The starting design is a 63-residue minibinder that lays its third helix against a GyrI-like domain-containing protein from Spirosoma, with smaller contributions from its first two helices. Every structure and outcome described here is computed, and none is measured.

Target sequence: MTTDAQVQPLTLVPKTIPPFTALVSSLRTTLKRLHECEPVMQALYGEAARLNLIINGPSQWHYTGASGDDNQEFQLDVVLPIQQTGAPSEVCSYKELPGFSCVSHVYTGPWTDMPAVYDRVFAQFYRDGYTEGNIVREIHTVVDMNDPAKCVTEVQVGIIR

Starting binder: SAFSSLKSFIKKYGDEDDLEELYEILRRNYGEDFTDEDSDKVTEYEINFLVLYFYYKIIVIRN

Computed backbone of the complex, before any changes:
């Protein structure tokens, strides 16, 4: 069991993320059932390829209503930023994502460490005195399936005020 | 390089058709004369998308 006294400090960077256009596919799931995102990811990337969409930002997962309870249902949006909308899709949605006030941490390393990364981020979030909004964004800045240690993932925790 | 890593992933886990599909996508997006010498024109965002596209196609769906 990790306590606040044993969790390594890190620096959270305040950011305001501008609005952007994206192709989105969504599901309701839990932390224990995250494997359910696999067909949603396949559908999203397959549709972006079929529609010849121009990708202009990193792919992202948006958690709405998630908590530390790994049985708690939440909405997961799989988000792919695009330059402009294309032809209609029956399986994905085009969306204009809103501006987003958050604090950010950039992690380099394998995705298998992400639970520990989130523990460190939230421990620091509360130590810094922030009030949590309803949304966490996970930004997959660099993806390397051959060398997972090279992956770069940004965690953006939404804030109120 | 991230482009080299993408190619290596497809060569290791995919097949010749997957590699040809990679170049079909790149030629469609960057020109019919695209070669590996043009790889620095491919944005990191496009490479990350392609890594995930081929990962889900090859590892998740095909298995």
């Amino acid at each position: 069991m990790t306590t606040d006294a044993q969790v390594q400090p890190l620096t959270l960077v305040p950011k305001t993320i501008p609005p952007f256009t994206a192709l989105v596919s969504s599901l309701r799931t839990t932390l224990k059932r995250l494997h359910e995102c696999e067909p949603v990811m396949q559908a999203l990337y397959g549709e972006a390829a079929r529609l010849n969409l121009i990708i202009n930002g990193p792919s992202q997962w948006h958690y709405t209503g998630a908590s530390g309870d790994d049985n708690q249902e939440f909405q997961l949006d799989v988000v792919l930023p695009i330059q402009q909308t294309g032809a209609p899709s029956e399986v994905c949605s085009y969306k204009e994502l809103p501006g987003f006030s958050c604090v950010s941490h950039v992690y380099t390393g394998p995705w298998t460490d992400m639970p520990a990364v989130y523990d460190r981020v939230f421990a620091q979030f509360y130590r810094d005195g922030y009030t949590e909004g309803n949304i966490v964004r996970e930004i997959h800045t660099v993806v390397d399936m051959n060398d997972p240690a090279k992956c770069v993932t940004e965690v953006q925790v939404g804030i109120i005020r | 390089s991230a482009f080299s890593s993408l190619k290596s992933f497809i060569k290791k886990y995919g097949d010749e058709d997957d590699l040809e599909e990679l170049y079909e996508i790149l030629r469609r997006n960057y020109g019919e004369d695209f070669t590996d010498e043009d790889s620095d024109k491919v944005t990191e965002y496009e490479i990350n998308f392609l890594v995930l596209y081929f990962y889900y196609k090859i590892i998740v769906i095909r298995n």

Along helix 3, binder Phe49, Leu52, Tyr53 and Tyr56 surround the target's Tyr45, while binder Asn48 hydrogen-bonds to the target backbone at Thr141 and Val143. Each mutant is compared with the reference, the best design so far. Replacements are always in the binder.

## Mutant 1

Phe49 rests on target Tyr45, Ala48, Ala49, Ile55 and Leu80, and Leu52 on target Tyr45 and Val143. What follows from Phe49 to Leu with Leu52 to Asn?

The mutant comes out far behind in the prediction, with no reliable placement on the target. Shrinking one hydrophobic side chain and making another polar probably weakens the interface's center, though their effects cannot be separated.

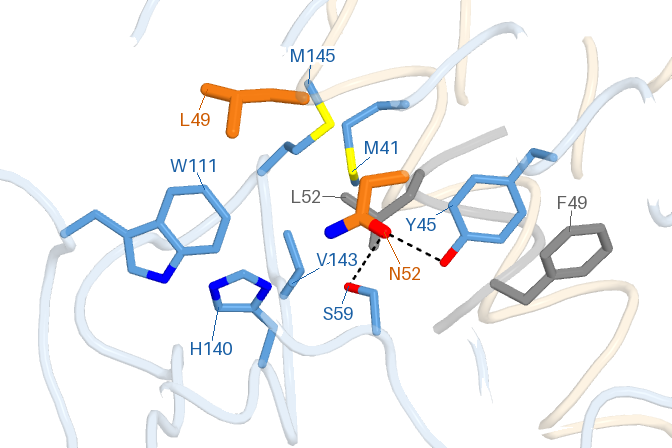
Leu52 to Asn and Phe49 to Leu near target Tyr45 and Val143, with old side chains gray, new ones orange and target residues blue. Only one of the repeated predictions is pictured each time, with dashes for its possible hydrogen bonds; the text follows the consensus of the predictions, so the two can differ.

## Mutant 2

Glu44 grazes target Thr141 and Val142, Leu52 meets target Tyr45 and Val143, and Ile61 lies against target Gln42. How do Glu44 to Lys, Leu52 to Glu and Ile61 to Leu fare?

The set is predicted to be harmless but no improvement, so the reference stays. Lys44 makes no lasting contact, and Leu61 still meets Gln42. Glu52 keeps leucine's partners and hydrogen-bonds to target Tyr45 and Ser59, which may offset the cost of burying a charge.

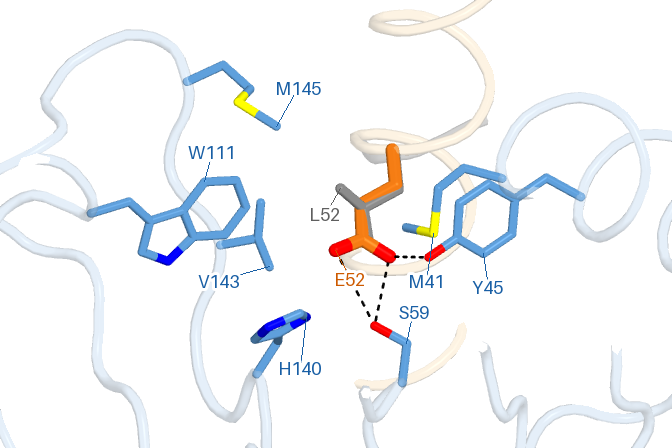
Leu52 to Glu among target Tyr45, Ser59 and Val143.

## Mutant 3

Arg28 touches and hydrogen-bonds to target Asn52, Phe49 covers the patch around target Ile55, and Ile61 meets target Gln42. What about Arg28 to Tyr, Phe49 to Met and Ile61 to Phe?

This combination is predicted to be harmful, and its position on the target is uncertain. Flexible methionine may be a poor substitute for a flat ring, but either other replacement could contribute.

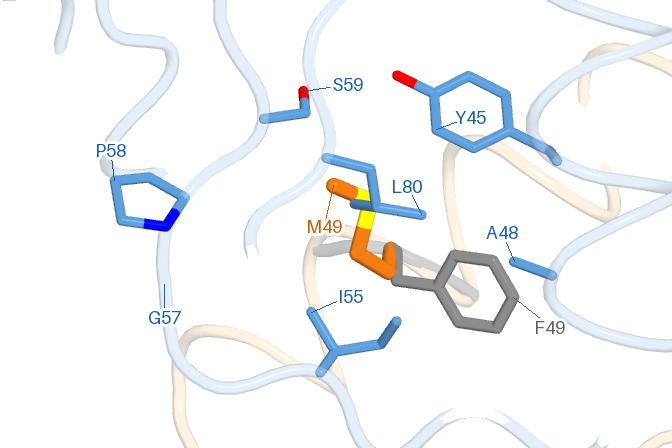
Phe49 to Met, overlaid on the earlier pose, near target Tyr45, Ile55 and Leu80.

## Mutant 4

With Arg28 still bonded to target Asn52 and Phe49 on its hydrophobic patch, what do Arg28 to Asn and Phe49 to Ile do?

They come out far behind in the prediction, and no dependable pose emerges. Leucine, methionine and isoleucine have each fallen short at 49, suggesting that the patch needs the ring, although none was tested alone.

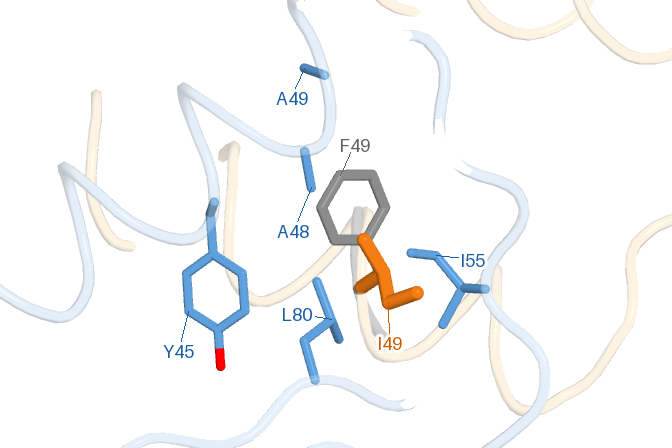
Phe49 to Ile, overlaid on the earlier pose, near target Tyr45, Ala49 and Ile55.

## Mutant 5

Tyr53 covers target Tyr45, Gly46 and Ala49, while Tyr56 covers target Glu38, Met41, Gln42 and Tyr45. What is the effect of Tyr53 to Leu plus Tyr56 to Lys?

The pair is predicted to be very harmful, leaving the binder without a convincing position. Broad rings can lie flat along a helix, and narrower side chains probably cover this one less well.

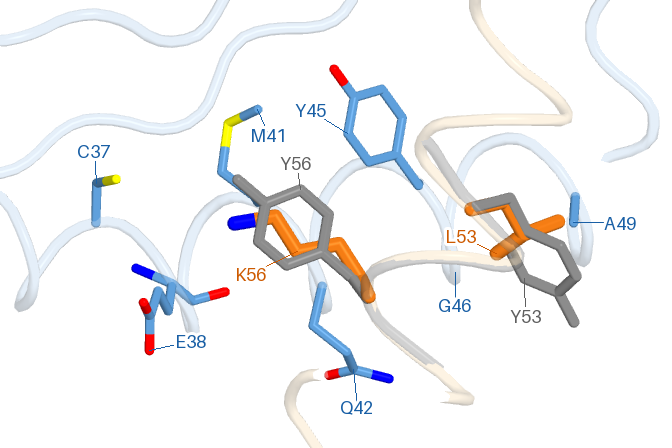
Tyr56 to Lys and Tyr53 to Leu, overlaid on the earlier pose, beside target Met41, Gln42 and Tyr45.

## Mutant 6

The binder's own Tyr45 lies along the target loop from Ile55 to Pro58, and Glu46 brushes target Ile55. Where do Tyr45 to Gln and Glu46 to Ala lead?

The mutant comes out far behind in the prediction, with no trustworthy pose. Losing the ring is the likelier cause, since glutamate contributed little contact and rings stack well against glycine and proline.

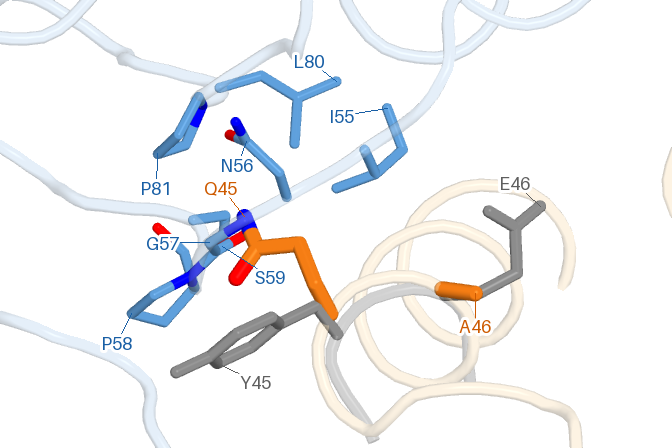
Tyr45 to Gln and Glu46 to Ala, overlaid on the earlier pose, near target Ile55, Gly57 and Pro58.

## Mutant 7

Ile61, near the end of helix 3, leans on target Gln42. How does Ile61 to Glu compare?

It comes out ahead in the prediction and becomes the reference. Glu61 hardly reaches Gln42, while binder Asn48 gains a hydrogen bond to the backbone of target His140 and stops packing against Val143. A charged residue may suit this edge of the interface, but the local contacts do not explain the gain.

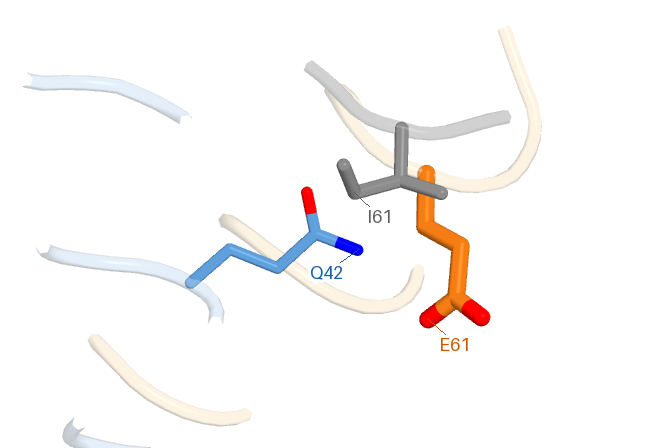
Ile61 to Glu beside target Gln42.

## Mutant 8

Ser5 has a backbone hydrogen bond with target Asn146, Asn29 has no steady partner, and Leu52 meets target Tyr45 and Val143. What happens with Ser5 to Gln, Asn29 to Gln and Leu52 to Phe?

Together they are predicted to be very harmful, and the binder has no clear placement. Without dependable contacts, the loss cannot be assigned to any one replacement.

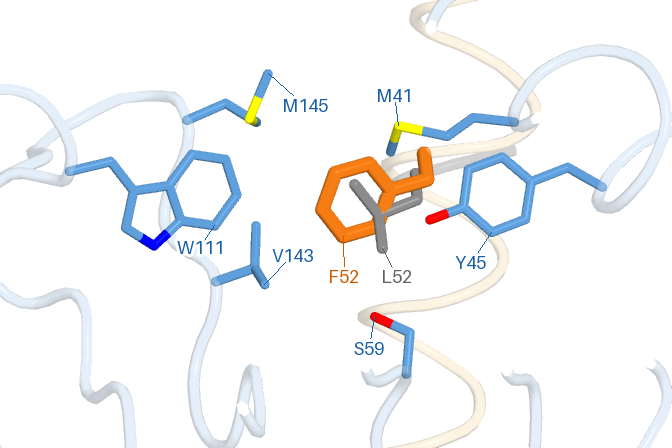
Leu52 to Phe near target Met41, Tyr45 and Trp111.

## Mutant 9

Leu52 and Tyr56 both touch target Tyr45, and Tyr56 also spans target Glu38, Met41 and Gln42. What comes of Leu52 to Ile with Tyr56 to Thr?

The mutant comes out behind in the prediction, and the binder shifts. Ile52 now meets target Met41, Trp111, His140 and Val143, Thr56 reaches only target Cys37, and binder Phe49 leaves target Ala48, Ala49 and Ile55. The large ring at 56 may help hold the helix in register.

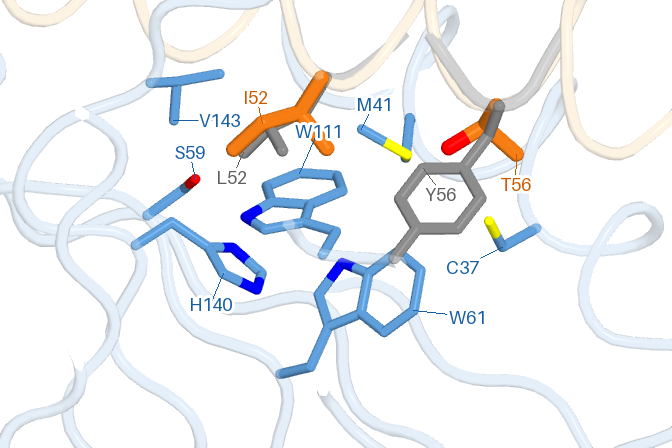
Leu52 to Ile and Tyr56 to Thr near target Cys37, Met41 and Trp111, with the old binder overlaid on the new pose.

## Mutant 10

Val51 and Leu52 both rest on target Val143, with Leu52 also against target Tyr45. How do Val51 to Thr and Leu52 to Phe turn out?

The pair is predicted to be helpful, and both are carried forward. Thr51 touches target Val143 and Met145. Phe52 keeps leucine's partners and adds target Met41, Ser59, Trp111 and His140, apparently filling a largely hydrophobic pocket more completely. Binder Ser5 also gains a hydrogen bond to target Asp144, and binder Asn48 one to the backbone of target Ser59. Neither replacement is isolated, but Phe52 evidently need not cause the loss seen in mutant 8.

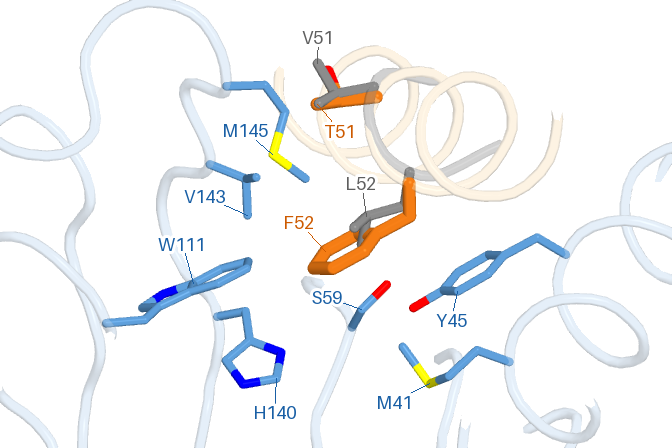
Leu52 to Phe and Val51 to Thr among target Met41, Trp111, Val143 and Met145.

## Mutant 11

Ser8 skims target Asn146, and Phe52 occupies the pocket beside target Trp111. What results from Ser8 to Asn and Phe52 to Glu?

This mutant comes out behind in the prediction. Asn8 remains peripheral. Glu52 hydrogen-bonds to target Ser59 and His140 but loses target Met41 and Tyr45, and binder Asn48 gives up its bonds to the Ser59 and His140 backbones. Glutamate kept pace with leucine in mutant 2, yet seems unable to match the ring's packing.

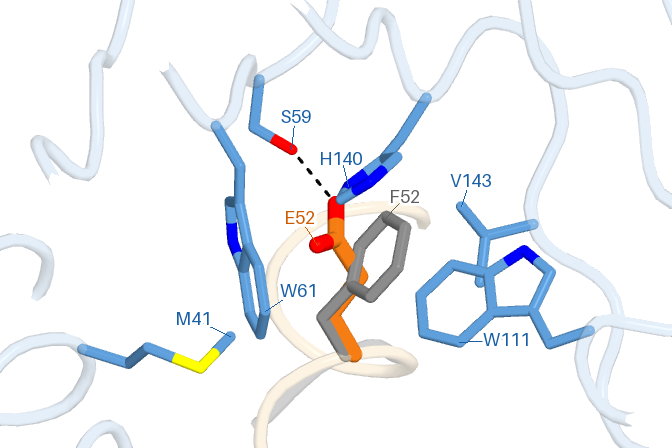
Phe52 to Glu near target Ser59, Trp111 and His140, with the old binder overlaid on the new pose.

## Mutant 12

Ala2 has no regular target contact, and Glu61 only grazes target Gln42. What should be expected of Ala2 to Pro with Glu61 to Ile?

They are predicted to be very harmful. The binder moves, bringing Ile61 against target His35 and breaking hydrogen bonds to target Asn52, Ser59 and Asp144. Pro2 still has no steady partner. The result agrees with the earlier preference for Glu61, though proline could also disturb helix 1.

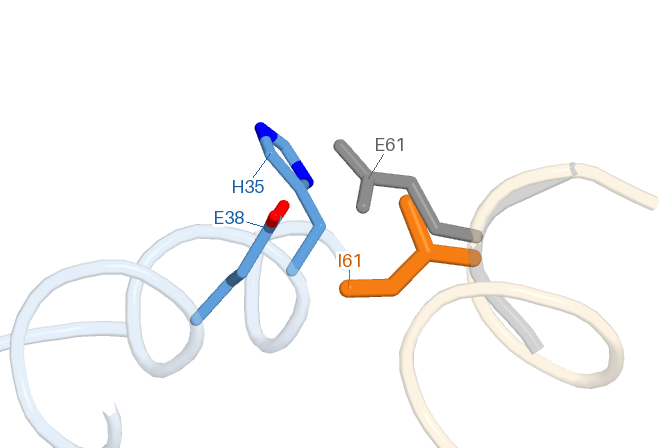
Glu61 to Ile near target His35 and Glu38, with the old binder overlaid on the new pose.

## Mutant 13

Asn29 makes no lasting target contact, and Glu46 brushes target Ile55. How does the design respond to Asn29 to Gln and Glu46 to Val?

It comes out ahead in the prediction, so both join the reference. Gln29 hydrogen-bonds to the backbone of target Leu53 and Ile55 and lies against Ile54 and Ile55, whereas Val46 remains marginal. Glutamine's extra methylene probably brings its amide within reach of the loop. Gln29, too, is therefore unlikely to explain mutant 8 alone.

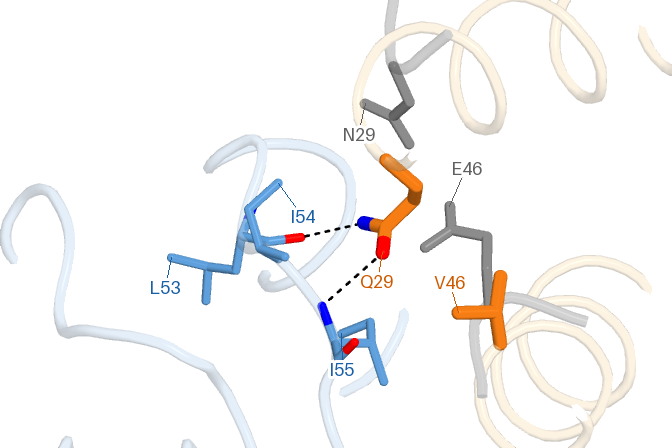
Asn29 to Gln and Glu46 to Val beside target Leu53, Ile54 and Ile55.

## Mutant 14

Arg28 bonds to target Asn52, Thr43 has no steady partner, and Glu44 skims target Thr141 and Val142. What do Arg28 to His, Thr43 to Ser and Glu44 to Gln bring?

The trio is predicted to be helpful and is kept. His28 preserves the Asn52 contacts, Ser43 stays free, and Gln44 settles against Val142. Binder Asn48 gains hydrogen bonds to the backbone of target Thr141 and Val143 while losing one to target Ser59. A neutral residue at 44 may sit more easily beside valine, though the credit cannot be divided.

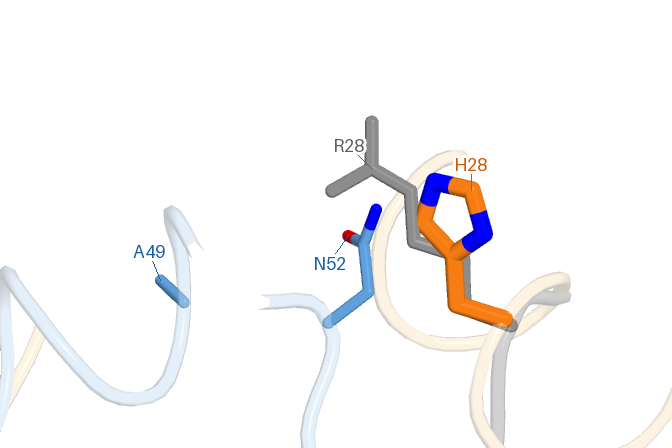
Arg28 to His near target Ala49 and Asn52.

## Mutant 15

Asp38 and Val42 lie in a binder loop without steady target contacts. Do Asp38 to Asn and Val42 to Ile matter?

They are predicted to be harmless, with no gain, and are not kept. Both remain off the interface, which probably explains the tolerance, although binder Tyr45 loses touch with target Ile55.

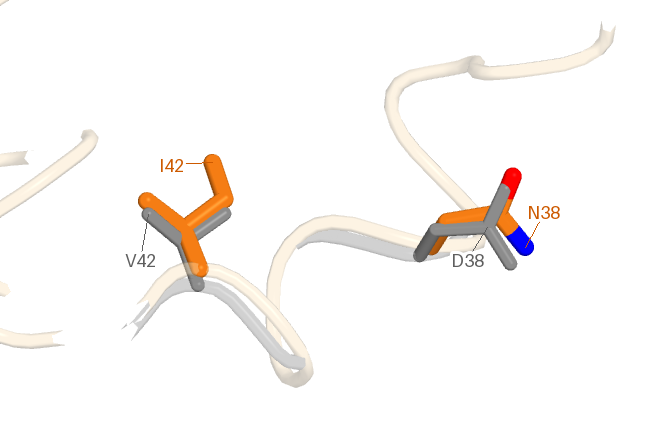
Asp38 to Asn and Val42 to Ile, with no target residue close enough to draw.

## Mutant 16

Gln29 bonds to the backbone of target Leu53 and Ile55, while Val60 grazes target Glu38 and Gln42. How do Gln29 to Asn and Val60 to Glu perform?

The mutant comes out behind in the prediction. Glu60 rests on Gln42, but Asn29 loses the loop, and binder His28 loses its hydrogen bond to target Asn52. This supports a need for length at 29, though Glu60 might also be repelled by Glu38.

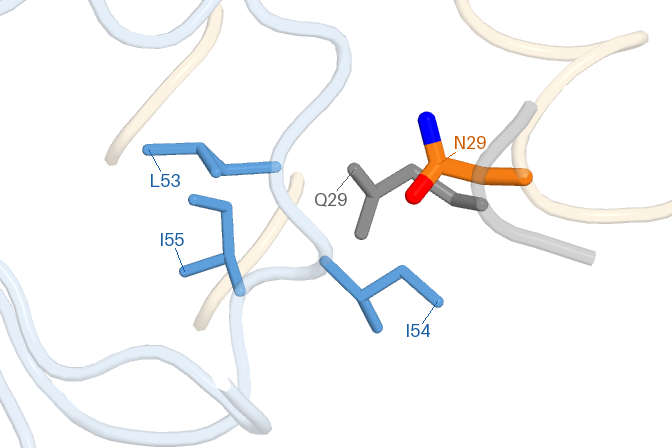
Gln29 to Asn beside target Leu53, Ile54 and Ile55.

## Mutant 17

Neither Leu22 nor Asp38 holds a steady target contact. What is the outcome of Leu22 to Ala with Asp38 to Asn?

The mutant comes out level in the prediction, leaving the reference unchanged. Binder Tyr45 again lets go of target Ile55, but neither new residue engages the target, probably explaining the small effect.

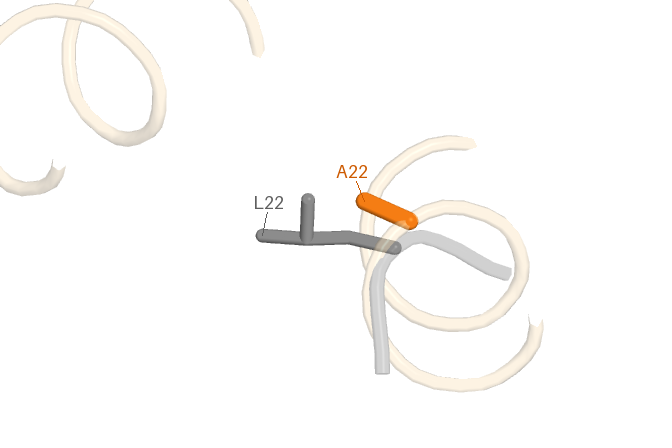
Leu22 to Ala, with no target residue close enough to draw.

## The resulting design

Mutant 14 is the best overall and comes out far ahead of the start in the prediction, with a confidently modelled interface. It carries His28, Gln29, Ser43, Gln44, Val46, Thr51, Phe52 and Glu61.

Final binder: SAFSSLKSFIKKYGDEDDLEELYEILRHQYGEDFTDEDSDKVSQYVINFLTFYFYYKIIVERN

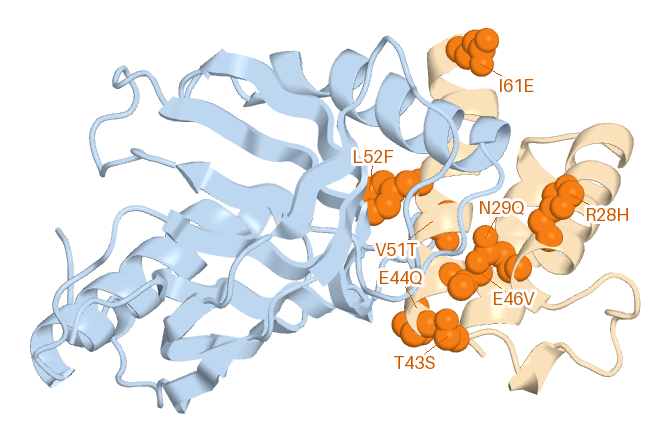
The whole final complex, with the target pale blue, the binder pale orange and side chains that differ from the start as orange spheres.

## What the target wants

The predictions favor an aromatic face on binder helix 3: Tyr45 on the target's Ile55 to Pro58 loop, Phe49 on the patch beside it, Phe52 in the pocket by target Met41 and Trp111, and Tyr53 and Tyr56 along the helix bearing target Tyr45.

Around that core, they favor polar groups that reach the target backbone: binder Asn48 at His140, Thr141 and Val143, and binder Gln29 at Leu53 and Ile55. The binder's His28 pairs with target Asn52, its Gln44 meets target Val142, and its Phe9, Thr51 and Tyr55 cover target Met145. At binder position 61, glutamate is preferred to isoleucine.

The predictions disfavor exchanging the core rings for smaller or charged side chains, or shortening Gln29, while binder positions 22, 38 and 42 tolerate the replacements tried. Only Glu61 was tested alone, so the other preferences are inferred from combinations.